The target is an SprT-like domain-containing protein from Kyanoviridae: MDTTLGNKSRIYRSGYGYSKRRCESVTNWFLNNFLPRHHIDVTITHRGLIREDAMGFCDWIGTSHNPRDFEIQMQSNMDAKMYIETLLHELVHLRQWVHGTLKMKSGKFVWKGEDIHHIDYMNQPHEVEAFREEGILYRRYMKEVKGVTVKEPAHYFPNRLIQSL

The starting antibody Fv, with its heavy chain (HC) and light chain (LC) each numbered sequentially: VH: EVKLVESGGGLVKPGGSLKLSCAASGFTLKHYMMSWVRQTPEKRLEWVATIVGMLDDVYSLDSVKGRFTFFRDNARNTLYLQMSSLRSEDTAMYFCSRNNGPVIGGYWGQGTLVTVSS VL: DVLMTQTPLSLPVGLGDQASISCRSSQSLLDYNGNNALEWYLQKPGQSPKLLIYKASNRASGVPDRFSGSGSGTDFTLKISRVEAEDLGVYYCFQIYSLPLTFGGGTKLEIK

This is the structural model for those sequences.
């Protein structure tokens, strides 16, 4: 049996101003390709985030120790490209928690065993990785799922990271 | 005080190798975005590479890929540039720089001169 | 690659004069957030480059207010309202929008 037998994850979605099909397609694609053997519960909530000056968030639910239950919050009414990139960015954070490269110890972020809490946002490794990966994953998703070759790469690293400040 | 000191430059023949150092003080090198910029004899500035902190991601000129290797020694708080297969067009003053918030070239060293000549 | 073209190549001025340096990019440097990914540097004789302006118009810390940057997209200008002796050197624009990152060819500010 050559199927991805381990992907028994649950995707829950709520809110407004999004494509249900797109949300499930991107999330399933990511989980099947990168976390095929994990049992993940993820709730993807769509609401206005303008007051919070953010396009998305990813948080574990319950325990920070080996988390498998997550909430992703997404800004409503994004265009398709921005939505897919933002969701992939947050799913990279989900993967970081699941793999344990990102952890919480004594209320502080730890990356591969090192306290990163005091590092400026632009240089924090979990955000650097998520910004790098969102563009790479967007191009791969569009090619593999939509049959579209994206001619222009995602925003190159320094500009995107600087923009997030 | 943030300080960067480059060293290791010198005269080398084409096809040769050279290892440059950028010694950092006043900050933890691996927590910052570090860049190499070179200045040719004609005073043209050319970005060579940027090394992203704790991920060790390296972005560089295509013309130096496969010839230049970028790495750091955290215990010595020093960034290294190993150059090989050197060409005459690699002749330049080599600077290292550290980001300052949104700015790539926020802090600079004094430079170290590399001359590639027969 | 993004080509950065500076004019003039040499700018002789008298002390106290106004100076204006142009930088043009082969593609827009304006990002989705409305910021221009352009920096200005001054390299004085025998020194390393020093940041003057970032995001096209923001003065770096310690830079006198006689320096101002303007422009958006592909056309950028650095102005010095009253040139002083310590302003002499070579000015470079630098784009950080697209890899490879690229500098302009430089503008030498010198005394008449």
């Amino acid at each position: 049996m050559d199927t991805t037998l381990g992907n028994k994850s649950r995707i829950y979605r709520s809110g407004y101003g999004y494509s249900k099909r797109r949300c499930e397609s991107v999330t399933n694609w990511f989980l099947n390709n990168f976390l095929p053997r994990h049992h993940i519960d993820v709730t993807i909530t769509h609401r206005g985030l303008i007051r919070e000056d953010a396009m998305g968030f990813c948080d574990w639910i319950g325990t920070s120790h080996n988390p498998r239950d997550f909430e992703i919050q997404m800004q409503s009414n994004m265009d398709a490209k921005m939505y897919i990139e933002t969701l992939l960015h947050e799913l990279v954070h989900l993967r970081q928690w699941v793999h344990g490269t990102l952890k919480m110890k004594s209320g502080k972020f730890v990356w591969k065993g090192e306290d990163i809490h005091h590092i400026d946002y632009m240089n924090q490794p979990h955000e650097v990785e998520a910004f790098r990966e969102e563009g790479i994953l967007y191009r791969r998703y569009m090619k593999e799922v939509k049959g579209v070759t994206v001619k222009e790469p995602a925003h190159y690293f320094p500009n995107r990271l600087i923009q997030s400040l | 005080e943030v300080k960067l000191v480059e060293s290791g430059g010198g005269l080398v023949k084409p096809g040769g190798s050279l290892k440059l150092s950028c010694a950092a003080s006043g900050f933890t090198l691996k927590h910052y975005m570090m860049s190499w910029v070179r200045q040719t004899p004609e005073k043209r500035l050319e970005w060579v590479a940027t090394i992203v902190g704790m991920l060790d991601d390296v972005y560089s000129l295509d013309s130096v890929k496969g010839r230049f290797t970028f790495f750091r020694d955290n215990a010595r708080n020093t960034l290294y540039l190993q150059m090989s297969s050197l060409r005459s067009e690699d002749t330049a003053m080599y600077f290292c720089s550290r980001n300052n918030g949104p700015v790539i070239g926020g802090y600079w060293g004094q430079g170290t001169l590399v001359t590639v000549s027969s | 690659d993004v080509l950065m073209t500076q004019t003039p190549l040499s700018l002789p001025v008298g002390l106290g004069d106004q100076a204006s340096i142009s930088c043009r990019s082969s593609q827009s440097l304006l990002d989705y957030n409305g910021n221009n990914a352009l920096e200005w540097y001054l390299q004085k004789p025998g020194q390393s480059p020093k940041l003057l302006i970032y995001k096209a118009s923001n003065r770096a810390s310690g830079v006198p207010d006689r320096f101002s940057g303007s422009g958006s997209g592909t056309d950028f200008t650095l102005k010095i309202s009253r040139v002083e002796a310590e302003d002499l050197g070579v000015y470079y624009c630098f784009q950080i929008y697209s890899l490879p990152l690229t500098f302009g060819g430089g503008t030498k500010l010198e005394i008449k």

All structures and outcomes here are computed predictions, not measurements.

The first mutant has arginine in place of both LC Lys55 (CDR-L2) and LC Tyr97 (CDR-L3), which graze target Ile162 and Asn159, respectively. It ranks lower than the starting design, which remains the running best. Its binding pose is too uncertain to show which substitution is responsible.

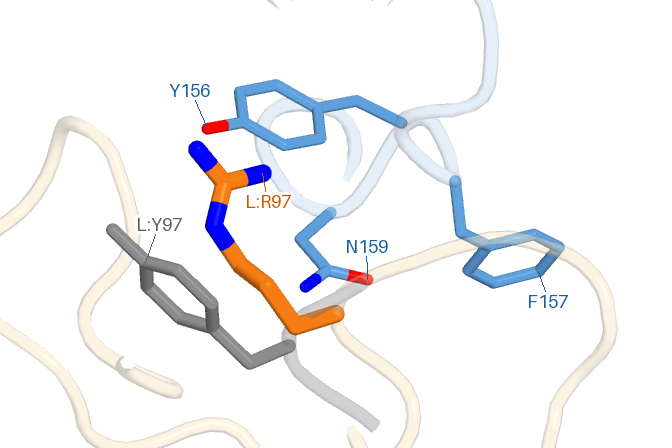
Arginine in place of LC Tyr97, near target Tyr156, Phe157 and Asn159, with the old side chain gray, the new one orange and target residues blue. Only one of the repeated predictions is pictured each time, with dashes for its possible hydrogen bonds; the discussion ignores those that don't recur across predictions.

Next come asparagine in place of HC Asp57 (CDR-H2), which forms a salt bridge with target Arg132, and arginine in place of LC Ile96 (CDR-L3), which brushes target Asn159 and Ile162. The pair underperforms in silico. No reliable pose emerges, so either the lost negative charge or the added positive one could be the cause.

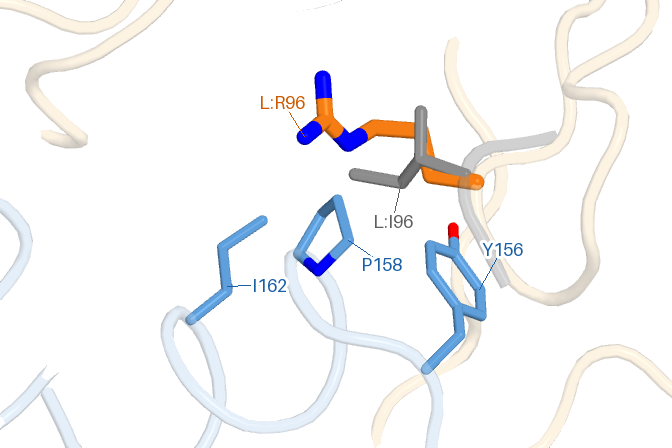
Arginine in place of LC Ile96, overlaid on the earlier pose, with target Tyr156, Pro158 and Ile162.

HC Met54 (CDR-H2) rests against target Glu114, Ile116 and Pro125. With arginine in place of this methionine, predicted affinity decreases sharply. The pose is unresolved, but despite the nearby glutamate, this largely nonpolar patch probably accommodates a charge poorly.

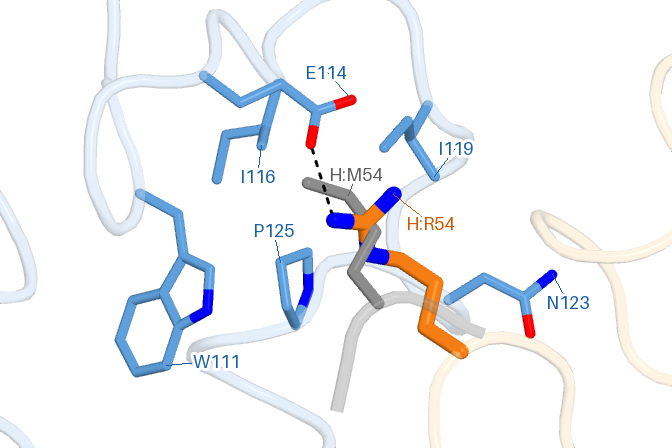
Arginine in place of HC Met54, with target Trp111, Glu114, Ile116, Ile119, Asn123 and Pro125.

The following mutant carries lysine in place of HC Tyr32 (CDR-H1), a residue in faint contact with target Asn123. It ranks far lower and cannot be placed reliably on the target. So slight a contact does not explain the drop; the ring may help support its own loop.

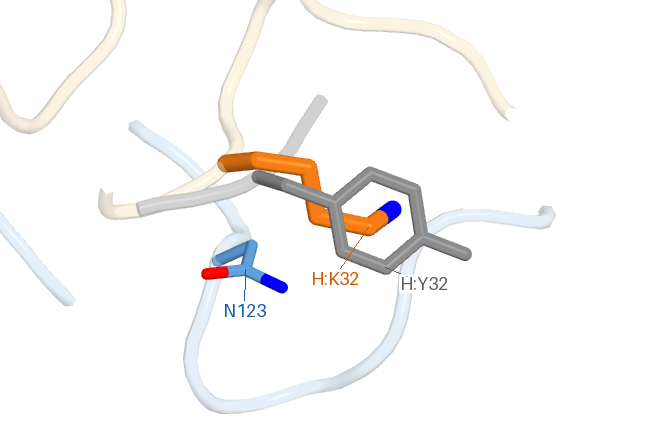
Lysine in place of HC Tyr32, overlaid on the earlier pose, with target Asn123.

Phenylalanine in place of that same HC Tyr32 is paired with arginine in place of HC Ile104 (CDR-H3), which has no consistent target contact. This mutant is less likely to bind, by the model. Its pose is also uncertain, and the missing hydroxyl cannot be judged apart from the new charge.

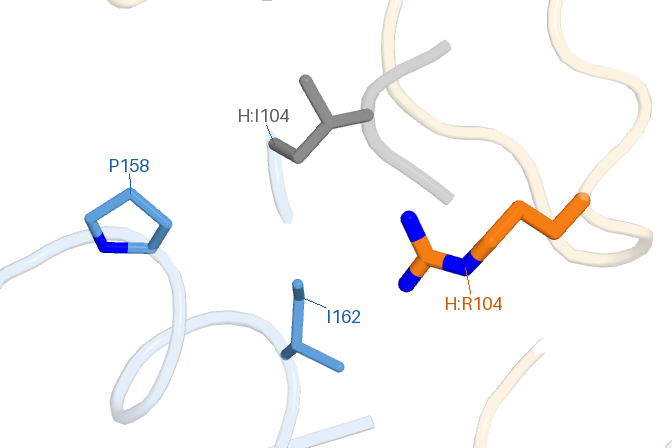
Arginine in place of HC Ile104, overlaid on the earlier pose, with target Pro158 and Ile162.

HC Val52 (CDR-H2) sits against target Val128 and Phe157. With leucine in place of the valine, the modelled interaction gets stronger, and this mutant becomes the running best. The leucine only skims target Val128 and Pro158, while LC Tyr32 gains contact with target Arg160. The benefit may therefore be indirect, through a small adjustment of the interface.

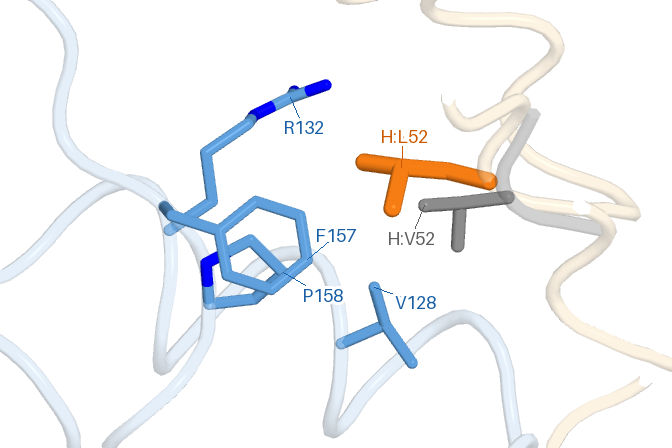
Leucine in place of HC Val52, with target Val128, Arg132, Phe157 and Pro158.

On this background, valine in place of HC Pro102 (CDR-H3) alters a residue that lightly touches target Met122 and Ile162. The ranking is essentially unchanged, so proline stays. Valine makes the same light contacts, though HC Ile104 loses the contact it has with target Ile162 in the running best. Either small nonpolar residue seems adequate in this pose.

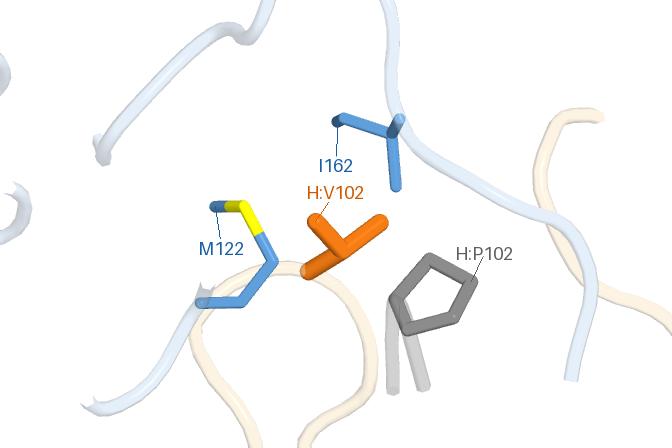
Valine in place of HC Pro102, with target Met122 and Ile162.

Another mutant has asparagine in place of LC Ala37 (CDR-L1), which grazes target Asn159 and Gln163, and tryptophan in place of LC Leu101 (CDR-L3), which lies against target Phe157. Predicted affinity holds about level, and neither is kept. The asparagine hydrogen-bonds to target Asn159, and the tryptophan retains the Phe157 contact. The pose shifts, with HC Met33 reaching target Val128 and HC Ile104 leaving Ile162, so gains and losses may cancel.

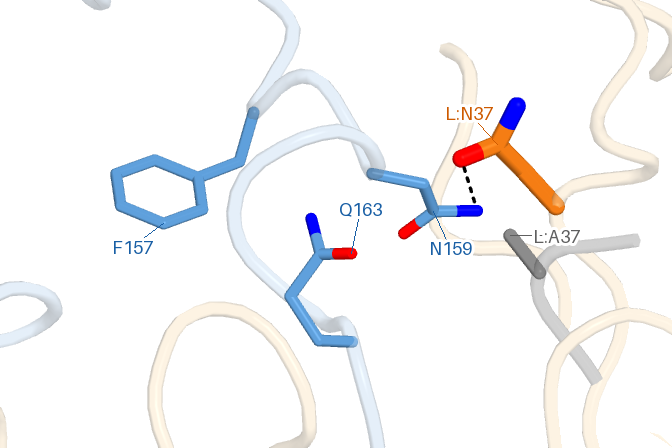
Asparagine in place of LC Ala37, with target Phe157, Asn159 and Gln163.

LC Tyr32 (CDR-L1) contacts target Met82 and hydrogen-bonds to Arg160, while LC Lys55 now brushes target Leu165. Lysine in place of the tyrosine, together with arginine in place of LC Lys55, performs much like the running best and is not carried forward. The new lysine keeps the Met82 contact but brings a positive charge close to target Arg160, apparently at little net cost. The arginine stays peripheral, and its tolerance here suggests that the substitution at LC 97 was the first mutant's problem, although the backgrounds differ.

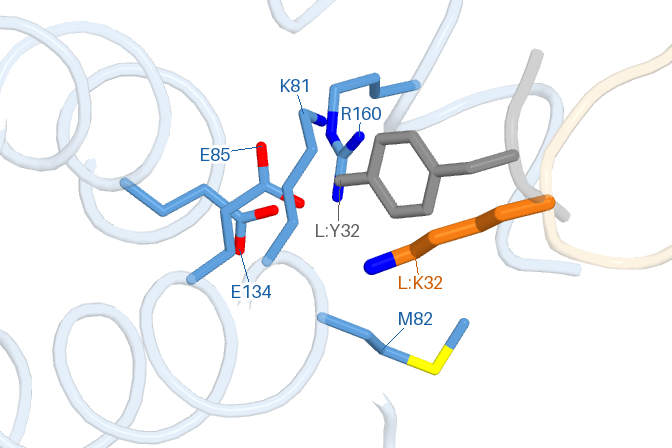
Lysine in place of LC Tyr32, with target Lys81, Met82, Glu85, Glu134 and Arg160.

Threonine in place of HC Asp57 and histidine in place of LC Tyr32 change the partners of target Arg132 and Arg160, respectively. The modelled interaction is about as strong as before, and the running best stands. Threonine hydrogen-bonds to Arg132, histidine touches only target Met82, and HC Leu52 settles against target Val128. The salt bridge thus appears replaceable by a neutral hydrogen bond, at least in this combination.

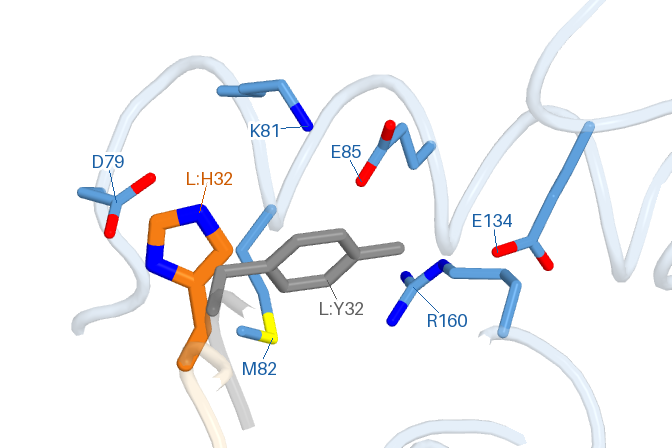
Histidine in place of LC Tyr32, with target Asp79, Lys81, Met82, Glu85, Glu134 and Arg160.

HC Leu55 (CDR-H2) leans on Val128 and Glu129 in a target helix. Asparagine in place of this leucine ranks lower. It makes only glancing contact with target Val128 and Arg132, the pose moves, and HC Lys30 and HC His31 lose their salt bridge and hydrogen bond to target Glu114. Leucine's nonpolar bulk likely helps hold the heavy chain in position.

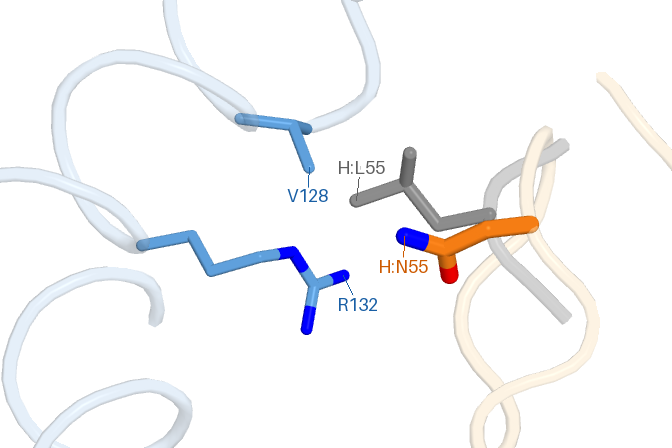
Asparagine in place of HC Leu55, with the earlier binder overlaid on the new pose beside target Val128 and Arg132.

The next mutant has phenylalanine in place of HC Met33 (CDR-H1), which loosely touches target Asn123, Phe157, Pro158 and Ile162, and tyrosine in place of LC Asp31 (CDR-L1), which contacts target Gln163. It outperforms the running best in silico, and both substitutions are kept. In a shifted pose, the phenylalanine fits against target Val128 and Phe157, while the tyrosine meets target His155 and Asn159 and hydrogen-bonds to the Phe157 backbone. HC Tyr59 also reaches target Tyr156, though LC Tyr32 leaves Arg160. The rings plausibly fit this aromatic-rich target loop better, but neither can be credited alone.

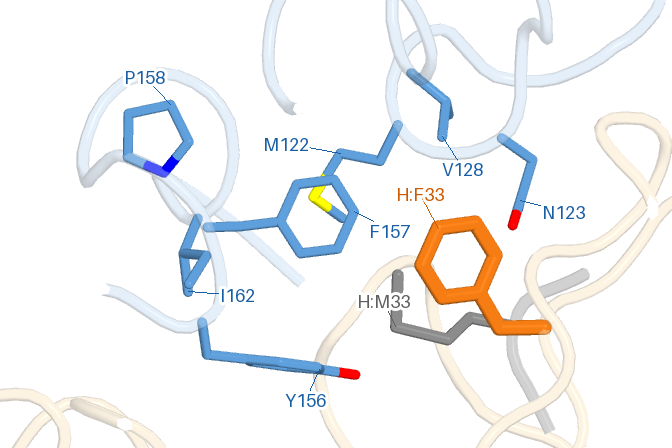
Phenylalanine in place of HC Met33, with target Met122, Asn123, Val128, Tyr156, Phe157, Pro158 and Ile162.

Isoleucine in place of HC Tyr32, still just brushing target Asn123, is then combined with tryptophan in place of HC Phe33, the neighbor of target Val128 and Phe157. The modelled interaction gets much weaker. No dependable pose is found. Tryptophan may be too large, but losing the ring at HC 32 could be enough, as the earlier lysine suggests.

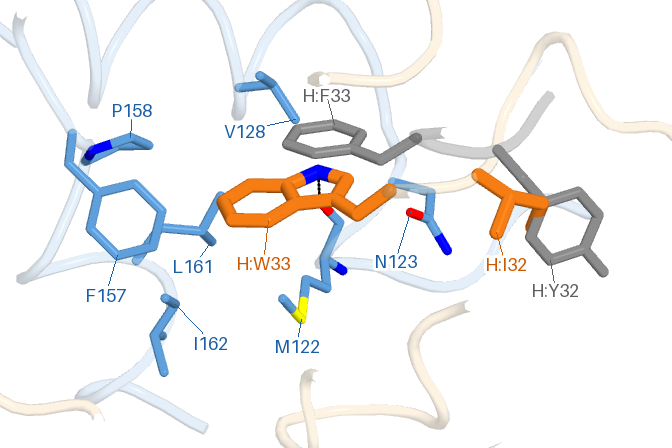
Tryptophan in place of HC Phe33 and isoleucine in place of HC Tyr32, with target Met122, Asn123, Val128, Phe157, Pro158, Leu161 and Ile162.

In CDR-H2, proline in place of HC Gly53, which has no stable target contact, accompanies phenylalanine in place of HC Met54, which lies on target Glu114, Ile116 and Pro125. Predicted affinity increases, making this the running best. Proline contacts target Asn123 and Val128, and phenylalanine covers target Ile116, Ile119 and Pro125. HC His31 gains a backbone hydrogen bond to target Asn123 and HC Thr50 meets Tyr156, while some contacts elsewhere lapse. A stiffer loop and fuller nonpolar coverage may both contribute, though their effects are not separated.

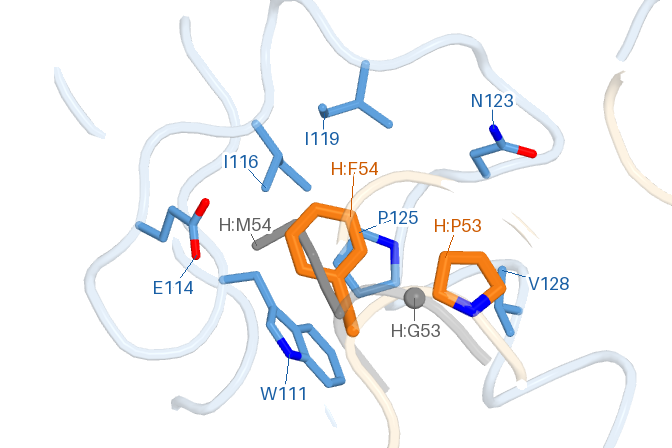
Phenylalanine in place of HC Met54 and proline in place of HC Gly53, with target Trp111, Glu114, Ile116, Ile119, Asn123, Pro125 and Val128.

HC Phe33 now rests on target Asn123 and Val128, and LC Tyr97 lies against target His155 while sharing a backbone hydrogen bond with Tyr156. A mutant with leucine in place of the former and phenylalanine in place of the latter ranks lower, so neither is kept. The pose shifts: the leucine contacts target Met122, the phenylalanine makes a backbone hydrogen bond to target Asn159, and HC Thr50 and HC Pro102 lose hold of target Tyr156. Disrupted contact around Tyr156 is a likely cost, and either substitution could cause it.

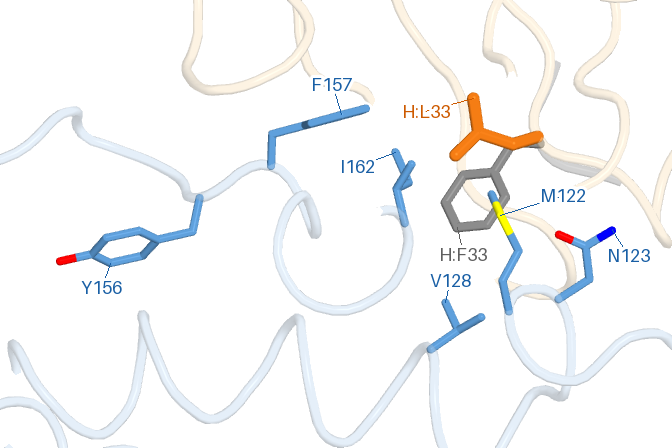
Leucine in place of HC Phe33, with target Met122, Asn123, Val128, Tyr156, Phe157 and Ile162.

The best design overall carries HC Phe33, Leu52, Pro53 and Phe54, plus LC Tyr31. It ranks far higher than the start, and its predicted interface is moderately confident.

Its sequence is: VH: EVKLVESGGGLVKPGGSLKLSCAASGFTLKHYFMSWVRQTPEKRLEWVATILPFLDDVYSLDSVKGRFTFFRDNARNTLYLQMSSLRSEDTAMYFCSRNNGPVIGGYWGQGTLVTVSS VL: DVLMTQTPLSLPVGLGDQASISCRSSQSLLYYNGNNALEWYLQKPGQSPKLLIYKASNRASGVPDRFSGSGSGTDFTLKISRVEAEDLGVYYCFQIYSLPLTFGGGTKLEIK

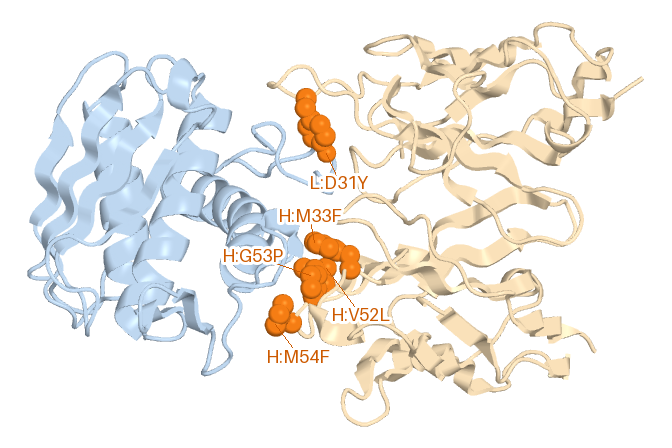
The final complex, with the target pale blue, the binder pale orange and the side chains that differ from the start as orange spheres.

For this target, the predictions favor nonpolar coverage of the surface from Ile116 to Val128. That means phenylalanine at HC 54 over target Ile116, Ile119 and Pro125, with HC Phe33, Leu52, Pro53 and Leu55 gathered around target Val128. Polar partners flank this patch: HC Lys30 and His31 engage target Glu114, and target Arg132 accepts aspartate, or apparently threonine, at HC 57.

The target loop from Ala154 to Asn159 provides the other main surface. Its Tyr156 is surrounded by HC Thr50, Tyr59 and Pro102 and LC Ile96, Leu99 and Leu101. The predictions favor tyrosines at LC 31 and 97 along this loop, with backbone hydrogen bonds from CDR-H3, CDR-L1 and CDR-L3 securing it.

They disfavor arginine at HC 54, asparagine at HC 55 and lysine at HC 32, where tyrosine is best retained despite its slight contact. Arginine at LC 96, LC 97 or HC 104, and tryptophan or leucine at HC 33, also warrant caution, though each appears only alongside another substitution.